Biochemist: An aspartate sits on a helix of our target, a DUF4164 domain-containing protein from Alphaproteobacteria, facing a nanobody.

The target reads: MSLSPHDFNLRNHCRSLRTEMAGVRSDLSRLETERSDLRQEWERITSERHDGATGDRLEAIKAEQGRLRGRINVSETLIRQANERLKALTNDWDISGCNRA

The starting nanobody, numbered sequentially, reads: QVKLEESGGGLVQAGGSLRLSCAASERTLSGYLVAWFRQAPGAEREFVAVISWSSGFSYYADSVKGRFTISRDNAKVTVYLQMNNLKREDTAVYFCAVGRSGPAGLFPEDPDYWGQGTQVTVSS

Computed backbone of the complex, before any changes:
Amino acid sequence: MSLSPHDFNLRNHCRSLRTEMAGVRSDLSRLETERSDLRQEWERITSERHDGATGDRLEAIKAEQGRLRGRINVSETLIRQANERLKALTNDWDISGCNRA
Amino acid sequence: QVKLEESGGGLVQAGGSLRLSCAASERTLSGYLVAWFRQAPGAEREFVAVISWSSGFSYYADSVKGRFTISRDNAKVTVYLQMNNLKREDTAVYFCAVGRSGPAGLFPEDPDYWGQGTQVTVSS
Repeated sequence: MSLSPHDFNLRNHCRSLRTEMAGVRSDLSRLETERSDLRQEWERITSERHDGATGDRLEAIKAEQGRLRGRINVSETLIRQANERLKALTNDWDISGCNRA
Repeated sequence: QVKLEESGGGLVQAGGSLRLSCAASERTLSGYLVAWFRQAPGAEREFVAVISWSSGFSYYADSVKGRFTISRDNAKVTVYLQMNNLKREDTAVYFCAVGRSGPAGLFPEDPDYWGQGTQVTVSS
């Protein structure tokens, strides 16, 4: 049995979309876990600061808070981009008719 | 242990382009994220872009999105950073890094997973 060029190309397109969507979902899951872990560490070190850290330890805590805020901000940006990509892939999936392919 | 070799840095005029390469010693980077970071003199290291080896999808810092493109060549086990419309604030040492699955995957801390860096200088 031979598929028409259109049907063959559609099957390949849908397979490619399925693969990328799975990868982006996996990336998103990893990013959300990382953000959660970073937020927990932020809470822990912030609590130590409020518990009266002074001197060199306080300066180390401030530096670590700066790094954590930066990493949290990057994780938020990457999560937003992953969600935007997933929306675009889902729209392509629907427009292409991959549910019926 | 992954060995990384960056190349492609140099001096370029504002508005110009450069392409950085990061070649890995391994046969594959399956399961890794490969990222570019940069560090200007007196500044902290800053995330630039990352590509997921498995999905092929790319993620960018907002400051470079639309100007920089990260890509990969599976056969050469190489990651590229195409930098267009370069600005003076893009001047930095650019580092290639690999990350594993889990919380450290996007922001590797171990220097054994970093390249040596390549200087990019954007002049006006």

How do they meet?

Structural biologist: Every structure and outcome here is a computer prediction, with no laboratory measurement behind it. That aspartate, Asp27, takes hydrogen bonds from the binder's Ser52, Ser55 and Tyr59 in CDR2. The binder's framework Phe47 covers the target's Val74 and Leu78, while its CDR3 reaches the target's Arg71.

Biochemist: What does S55T+F57I+S101P do, across CDR2 and CDR3?

Structural biologist: It is expected to hurt. The binder's Ser55 bonded to Asp27, Phe57 lay against the target's Val24 and Arg85, and Ser101 grazed Arg30. Beta-branched side chains may fit poorly here, but the variant cannot be placed reliably, and no single replacement can be blamed.

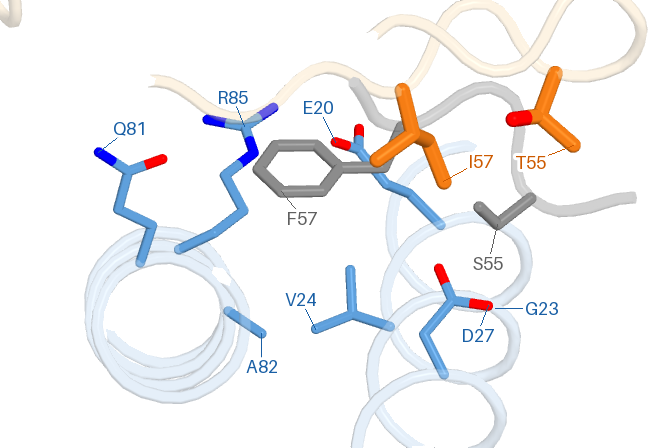
F57I and S55T near the target's Val24, Asp27 and Arg85, with old side chains gray, new ones orange and target residues blue. In every panel, a dashed line is a polar contact in that particular model; the text counts only contacts that most of the models share.

Biochemist: And W53R, in CDR2?

Structural biologist: Predicted affinity rises sharply, making this the running best. Neither the tryptophan nor the arginine touches the target consistently, so the contacts don't explain the gain.

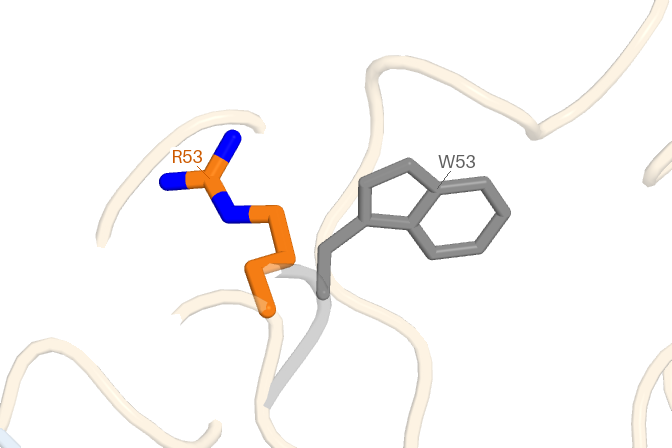
W53R, with no target residue close enough to draw.

Biochemist: What about S101T, in CDR3?

Structural biologist: It is expected to hurt badly and is dropped. Threonine adds only a methyl group, and neither side chain keeps hold of the target, so the cause is unclear.

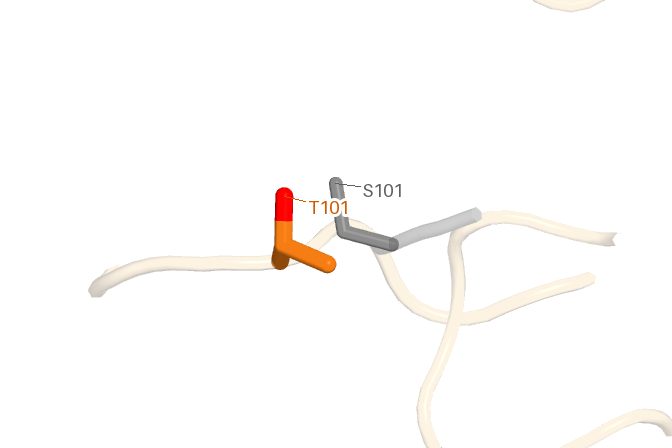
S101T, with no target residue within drawing range.

Biochemist: Suppose the round is S52K+S101T.

Structural biologist: Predicted affinity falls far below the running best. The binder's Lys52 trades serine's hydrogen bond to Asp27 for a salt bridge and reaches the backbone of the target's Gly23. However, the binder's Ser55 loses Gly23, Val24 and Asp27. Since S101T is already costly, the lysine's share is uncertain.

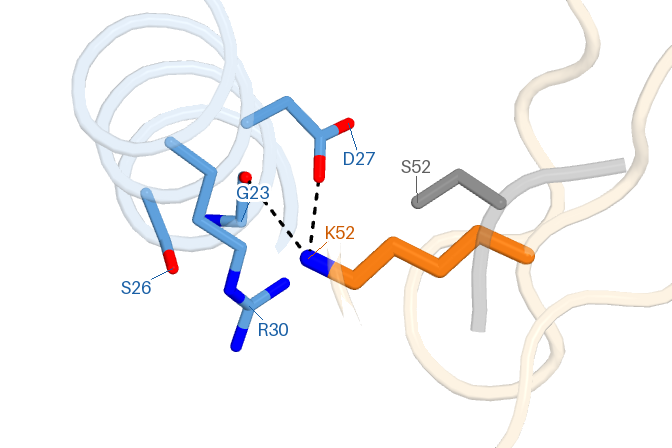
S52K beside the target's Gly23, Asp27 and Arg30.

Biochemist: Then S52K alone?

Structural biologist: That is also expected to hurt greatly. The salt bridge forms, but Ser55 loses the same contacts, and the lysine comes near the target's positively charged Arg30. I infer that a long side chain crowds out its neighbor, costing more than the charge pair returns.

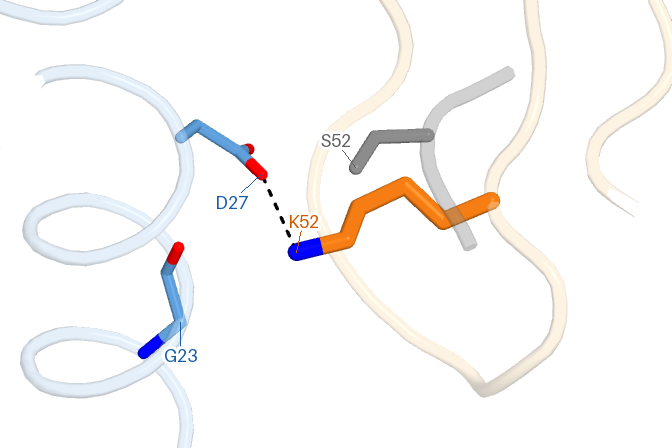
S52K with the target's Gly23 and Asp27.

Biochemist: How does S52K+Y59Q fare?

Structural biologist: Predicted affinity falls steeply, and no dependable pose emerges. The binder's Tyr59 bonded to Asp27 while resting against the target's Leu78, Gln81 and Ala82. Glutamine can form hydrogen bonds but lacks that broad ring, although the lysine could account for the loss by itself.

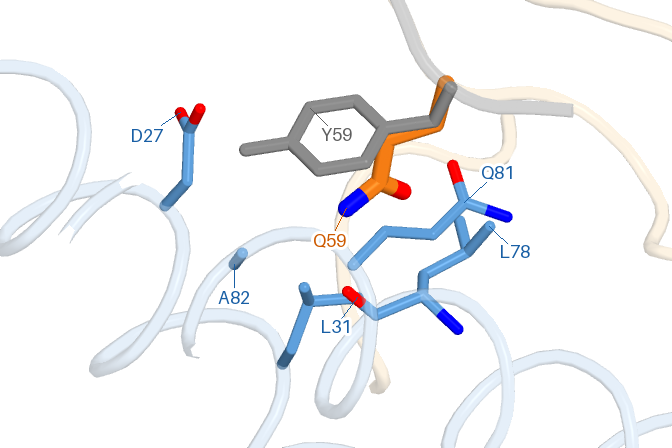
Y59Q laid onto the earlier pose, near the target's Asp27, Leu78, Gln81 and Ala82.

Biochemist: What comes of F57Y+F107L+E109D, spanning CDR2 and CDR3?

Structural biologist: The combination is expected to help and becomes the running best. Tyr57 stays against the target's Arg85, and the shorter Asp109 keeps the salt bridge to Arg71. Leu107 retains phenylalanine's contacts with the target's Val74 and Leu78, adding Glu34, Ser75 and a backbone hydrogen bond to Arg71. Leucine may nestle better between the helices, but its contribution isn't isolated.

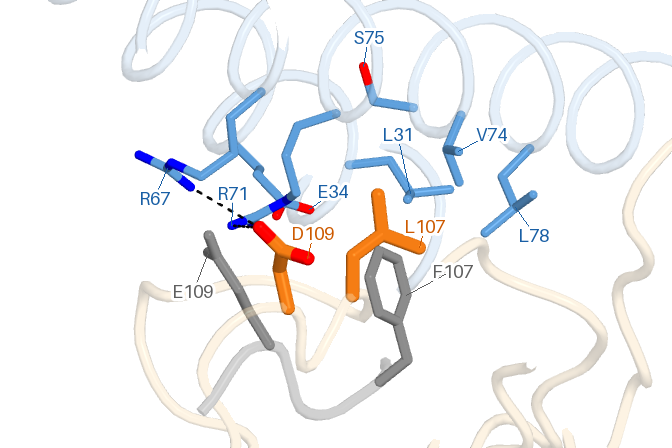
F107L and E109D among the target's Glu34, Arg71, Val74 and Leu78.

Biochemist: From there, what about S52K+S101T+P108F?

Structural biologist: Predicted affinity falls a long way. Lys52 again pairs with Asp27, while the binder's Ser55 leaves Gly23 and Val24 and its Ser54 loses a hydrogen bond to Arg30, consistent with crowding. In CDR3, Thr101 stays clear of the target, and Phe108 only brushes Arg71, where proline had no lasting contact.

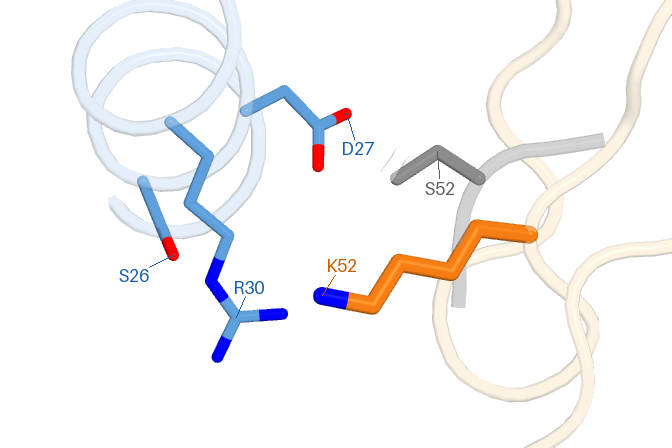
S52K near the target's Ser26, Asp27 and Arg30.

Biochemist: And Y57F+L106A+L107F?

Structural biologist: Expect it to hurt substantially. The pose shifts, and the binder's Phe57 adds Val24, Gln81 and Ala82 to its Arg85 contact. But Ala106 loses leucine's contact with the target's Leu31, Phe107 merely skims Val74, and the framework's Phe47 leaves Val74 and Leu78. Uncovering this hydrophobic patch plausibly outweighs the added contacts.

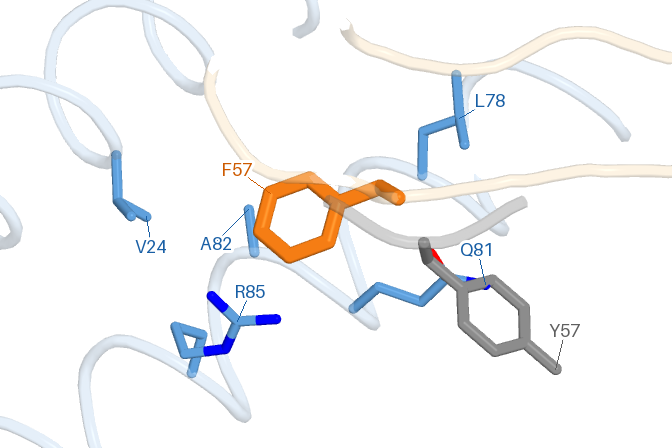
Y57F with the old binder laid onto the new pose, near the target's Val24, Gln81, Ala82 and Arg85.

Biochemist: What happens with S54G+Y59F+L107A?

Structural biologist: Predicted affinity falls heavily, with no trustworthy placement. Each replacement removes something in use: Ser54's side chain near the target's Gly23 and Arg30, Tyr59's hydroxyl for Asp27, and Leu107's bulk over Val74 and Leu78. Their separate costs are unknown.

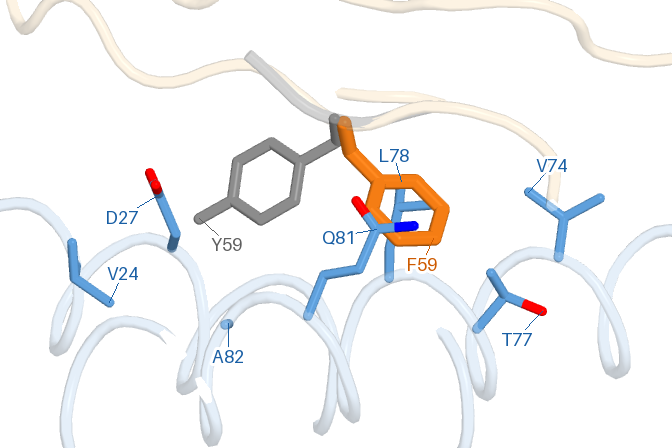
Y59F laid onto the earlier pose, near the target's Asp27, Leu78 and Gln81.

Biochemist: How about L33D+S101T+P103G, in CDR1 and CDR3?

Structural biologist: Predicted affinity rises, and all three enter the running best. The binder's Leu33 no longer had a stable contact, whereas Asp33 forms a salt bridge with the target's Arg30. Gly103 now grazes that arginine, and Thr101 remains out of contact. The charge pair is a plausible reason, though the binder's Arg53 also approaches Arg30, and glycine may loosen the loop. Notice that S101T, costly earlier, is carried along in this company.

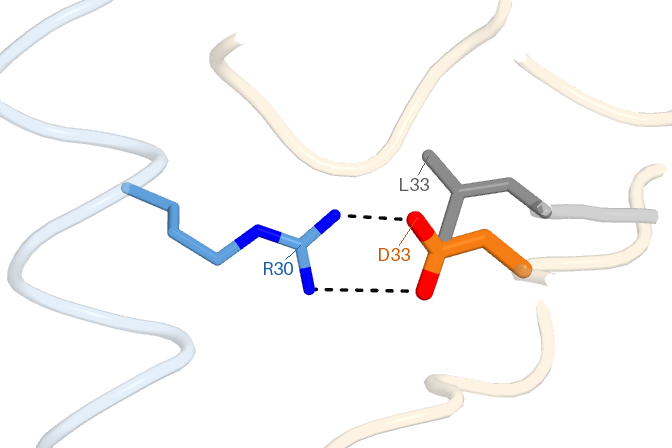
L33D beside the target's Arg30.

Biochemist: What does L106Y+D109Y do in CDR3?

Structural biologist: It is expected to help, so both tyrosines join the running best. Leu106 lay against the target's Asp27, Arg30 and Leu31, while Tyr106 reaches Glu34 and Asp37, hydrogen bonding to the latter. Tyr109 gives up the Arg71 salt bridge but rests against Arg71 and Val74. The framework's Glu44 gains a salt bridge to the target's Arg67, while Leu107 leaves Val74 and Leu78 and Ser54 loses its Arg30 bond. Tyrosine's ring and hydroxyl may suit this partly charged surface.

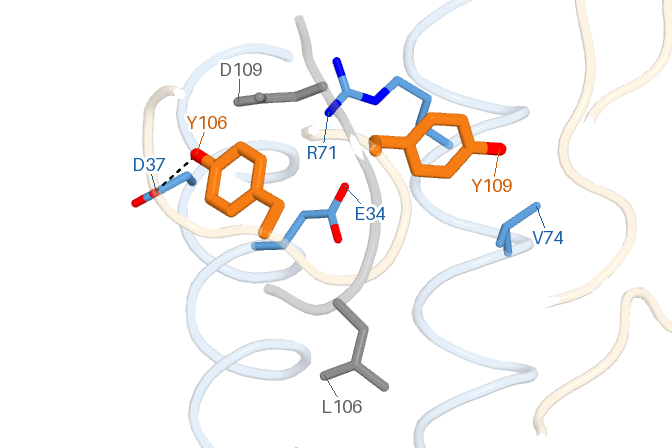
L106Y and D109Y with the old binder laid onto the new pose, near the target's Glu34, Asp37, Arg71 and Val74.

Biochemist: And S55I+Y57P+Y59A, all in CDR2?

Structural biologist: This is expected to hurt severely, and the complex cannot be modelled convincingly. The binder gives up the Ser55 and Tyr59 hydroxyls serving Asp27, along with the rings against Arg85 and Leu78. Proline may also distort the loop.

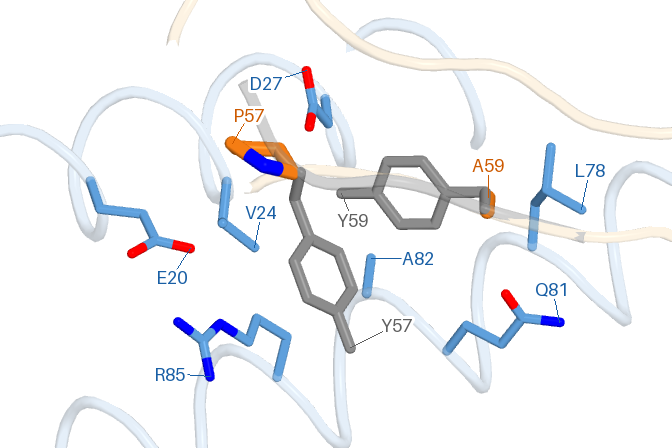
Y59A and Y57P laid onto the earlier pose, near the target's Asp27, Leu78 and Arg85.

Biochemist: What about S52N+S55Q+G105Y?

Structural biologist: Down goes predicted affinity, by a wide margin. The serines bonded to Asp27, and the backbone of CDR3's Gly105 to Arg30, but none of their replacements holds a contact. The pose moves, bringing the binder's Tyr57 to the target's Glu20 and breaking Asp33's salt bridge. These positions probably need smallness as well as hydrogen bonding.

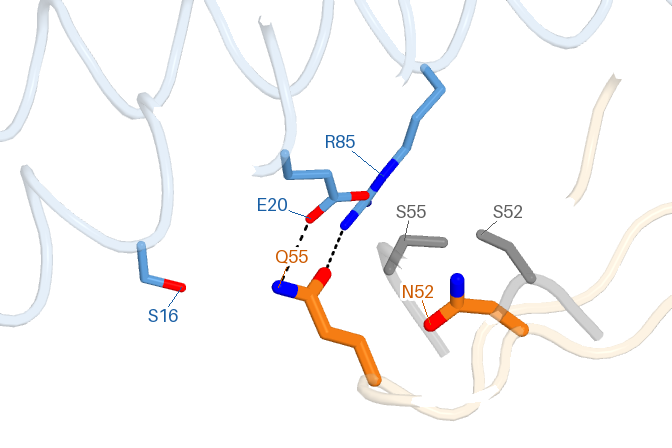
S55Q and S52N with the old binder laid onto the new pose, showing the target's Ser16, Glu20 and Arg85.

Biochemist: Does R53K change anything?

Structural biologist: Predicted affinity is about level, so arginine stays. Lysine likewise puts a positive charge near the target's Arg30, and the binder's Tyr109 picks up Glu34 without evident benefit.

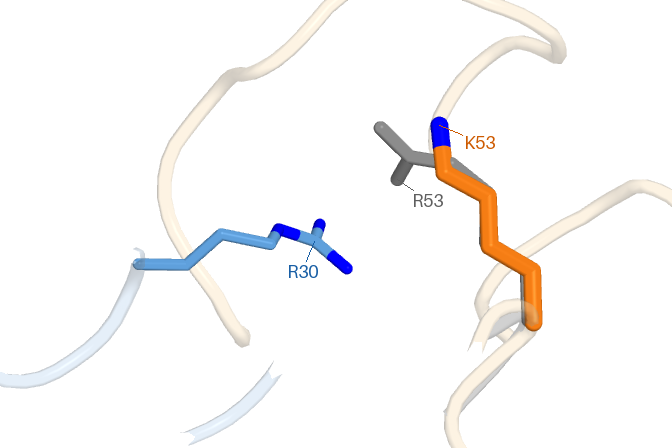
R53K beside the target's Arg30.

Biochemist: And Y57F+L107R?

Structural biologist: The pair is expected to hurt and is not kept. Phe57 preserves the Arg85 contact. Leu107, by now against the target's Asp27, Arg30 and Leu31, becomes an arginine that reaches Glu34 and forms a salt bridge with Asp37. Despite some new contacts nearby, the binder's Gly105 loses its bond to Arg30, and its Asp62 leaves Thr77. An exposed salt bridge may poorly repay those losses, though Tyr57's missing hydroxyl could matter too.

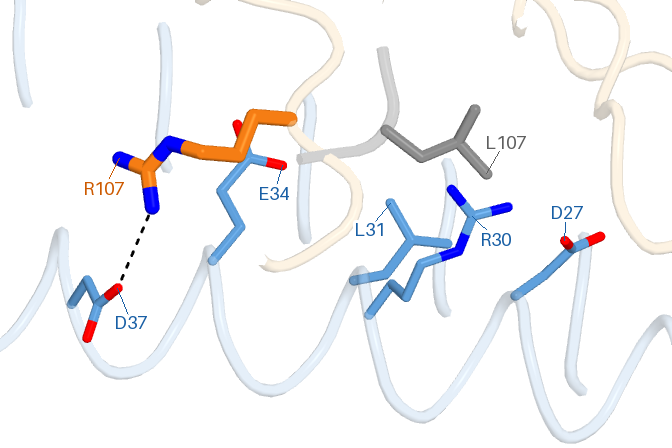
L107R among the target's Arg30, Leu31, Glu34 and Asp37.

Biochemist: Which design comes out best overall?

Structural biologist: The one carrying L33D+W53R+F57Y+S101T+P103G+L106Y+F107L+E109Y. Its predicted affinity is far above the start's, with a confidently modelled interface.

Its sequence is: QVKLEESGGGLVQAGGSLRLSCAASERTLSGYDVAWFRQAPGAEREFVAVISRSSGYSYYADSVKGRFTISRDNAKVTVYLQMNNLKREDTAVYFCAVGRTGGAGYLPYDPDYWGQGTQVTVSS

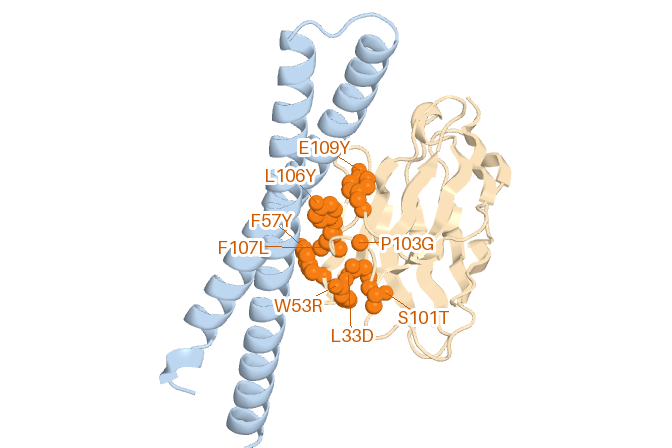
The final complex, with the target pale blue, the binder pale orange and side chains differing from the start as orange spheres.

Biochemist: So what does this target want from a binder?

Structural biologist: The predictions favor small hydroxyl side chains at binder positions 52 and 55 around the target's Asp27, with Tyr59 linking that aspartate to the surface near Leu78. They favor an acid at 33 and glycine at 105 for Arg30, an aromatic ring at 57 against Arg85, leucine at 107, and tyrosines at 106 and 109 toward Asp37 and Arg71. Arginine or lysine suits 53, for unexplained reasons. In the framework, Phe47 covers Val74 and Leu78, while Glu44 and Asp62 pair with Arg67 and Arg80.

Many of these preferences come from grouped replacements, so they are tentative. The predictions argue against lysine at 52, stripping the hydroxyls around Asp27, uncovering the hydrophobic patch, and adding a salt bridge that displaces its neighbors' contacts.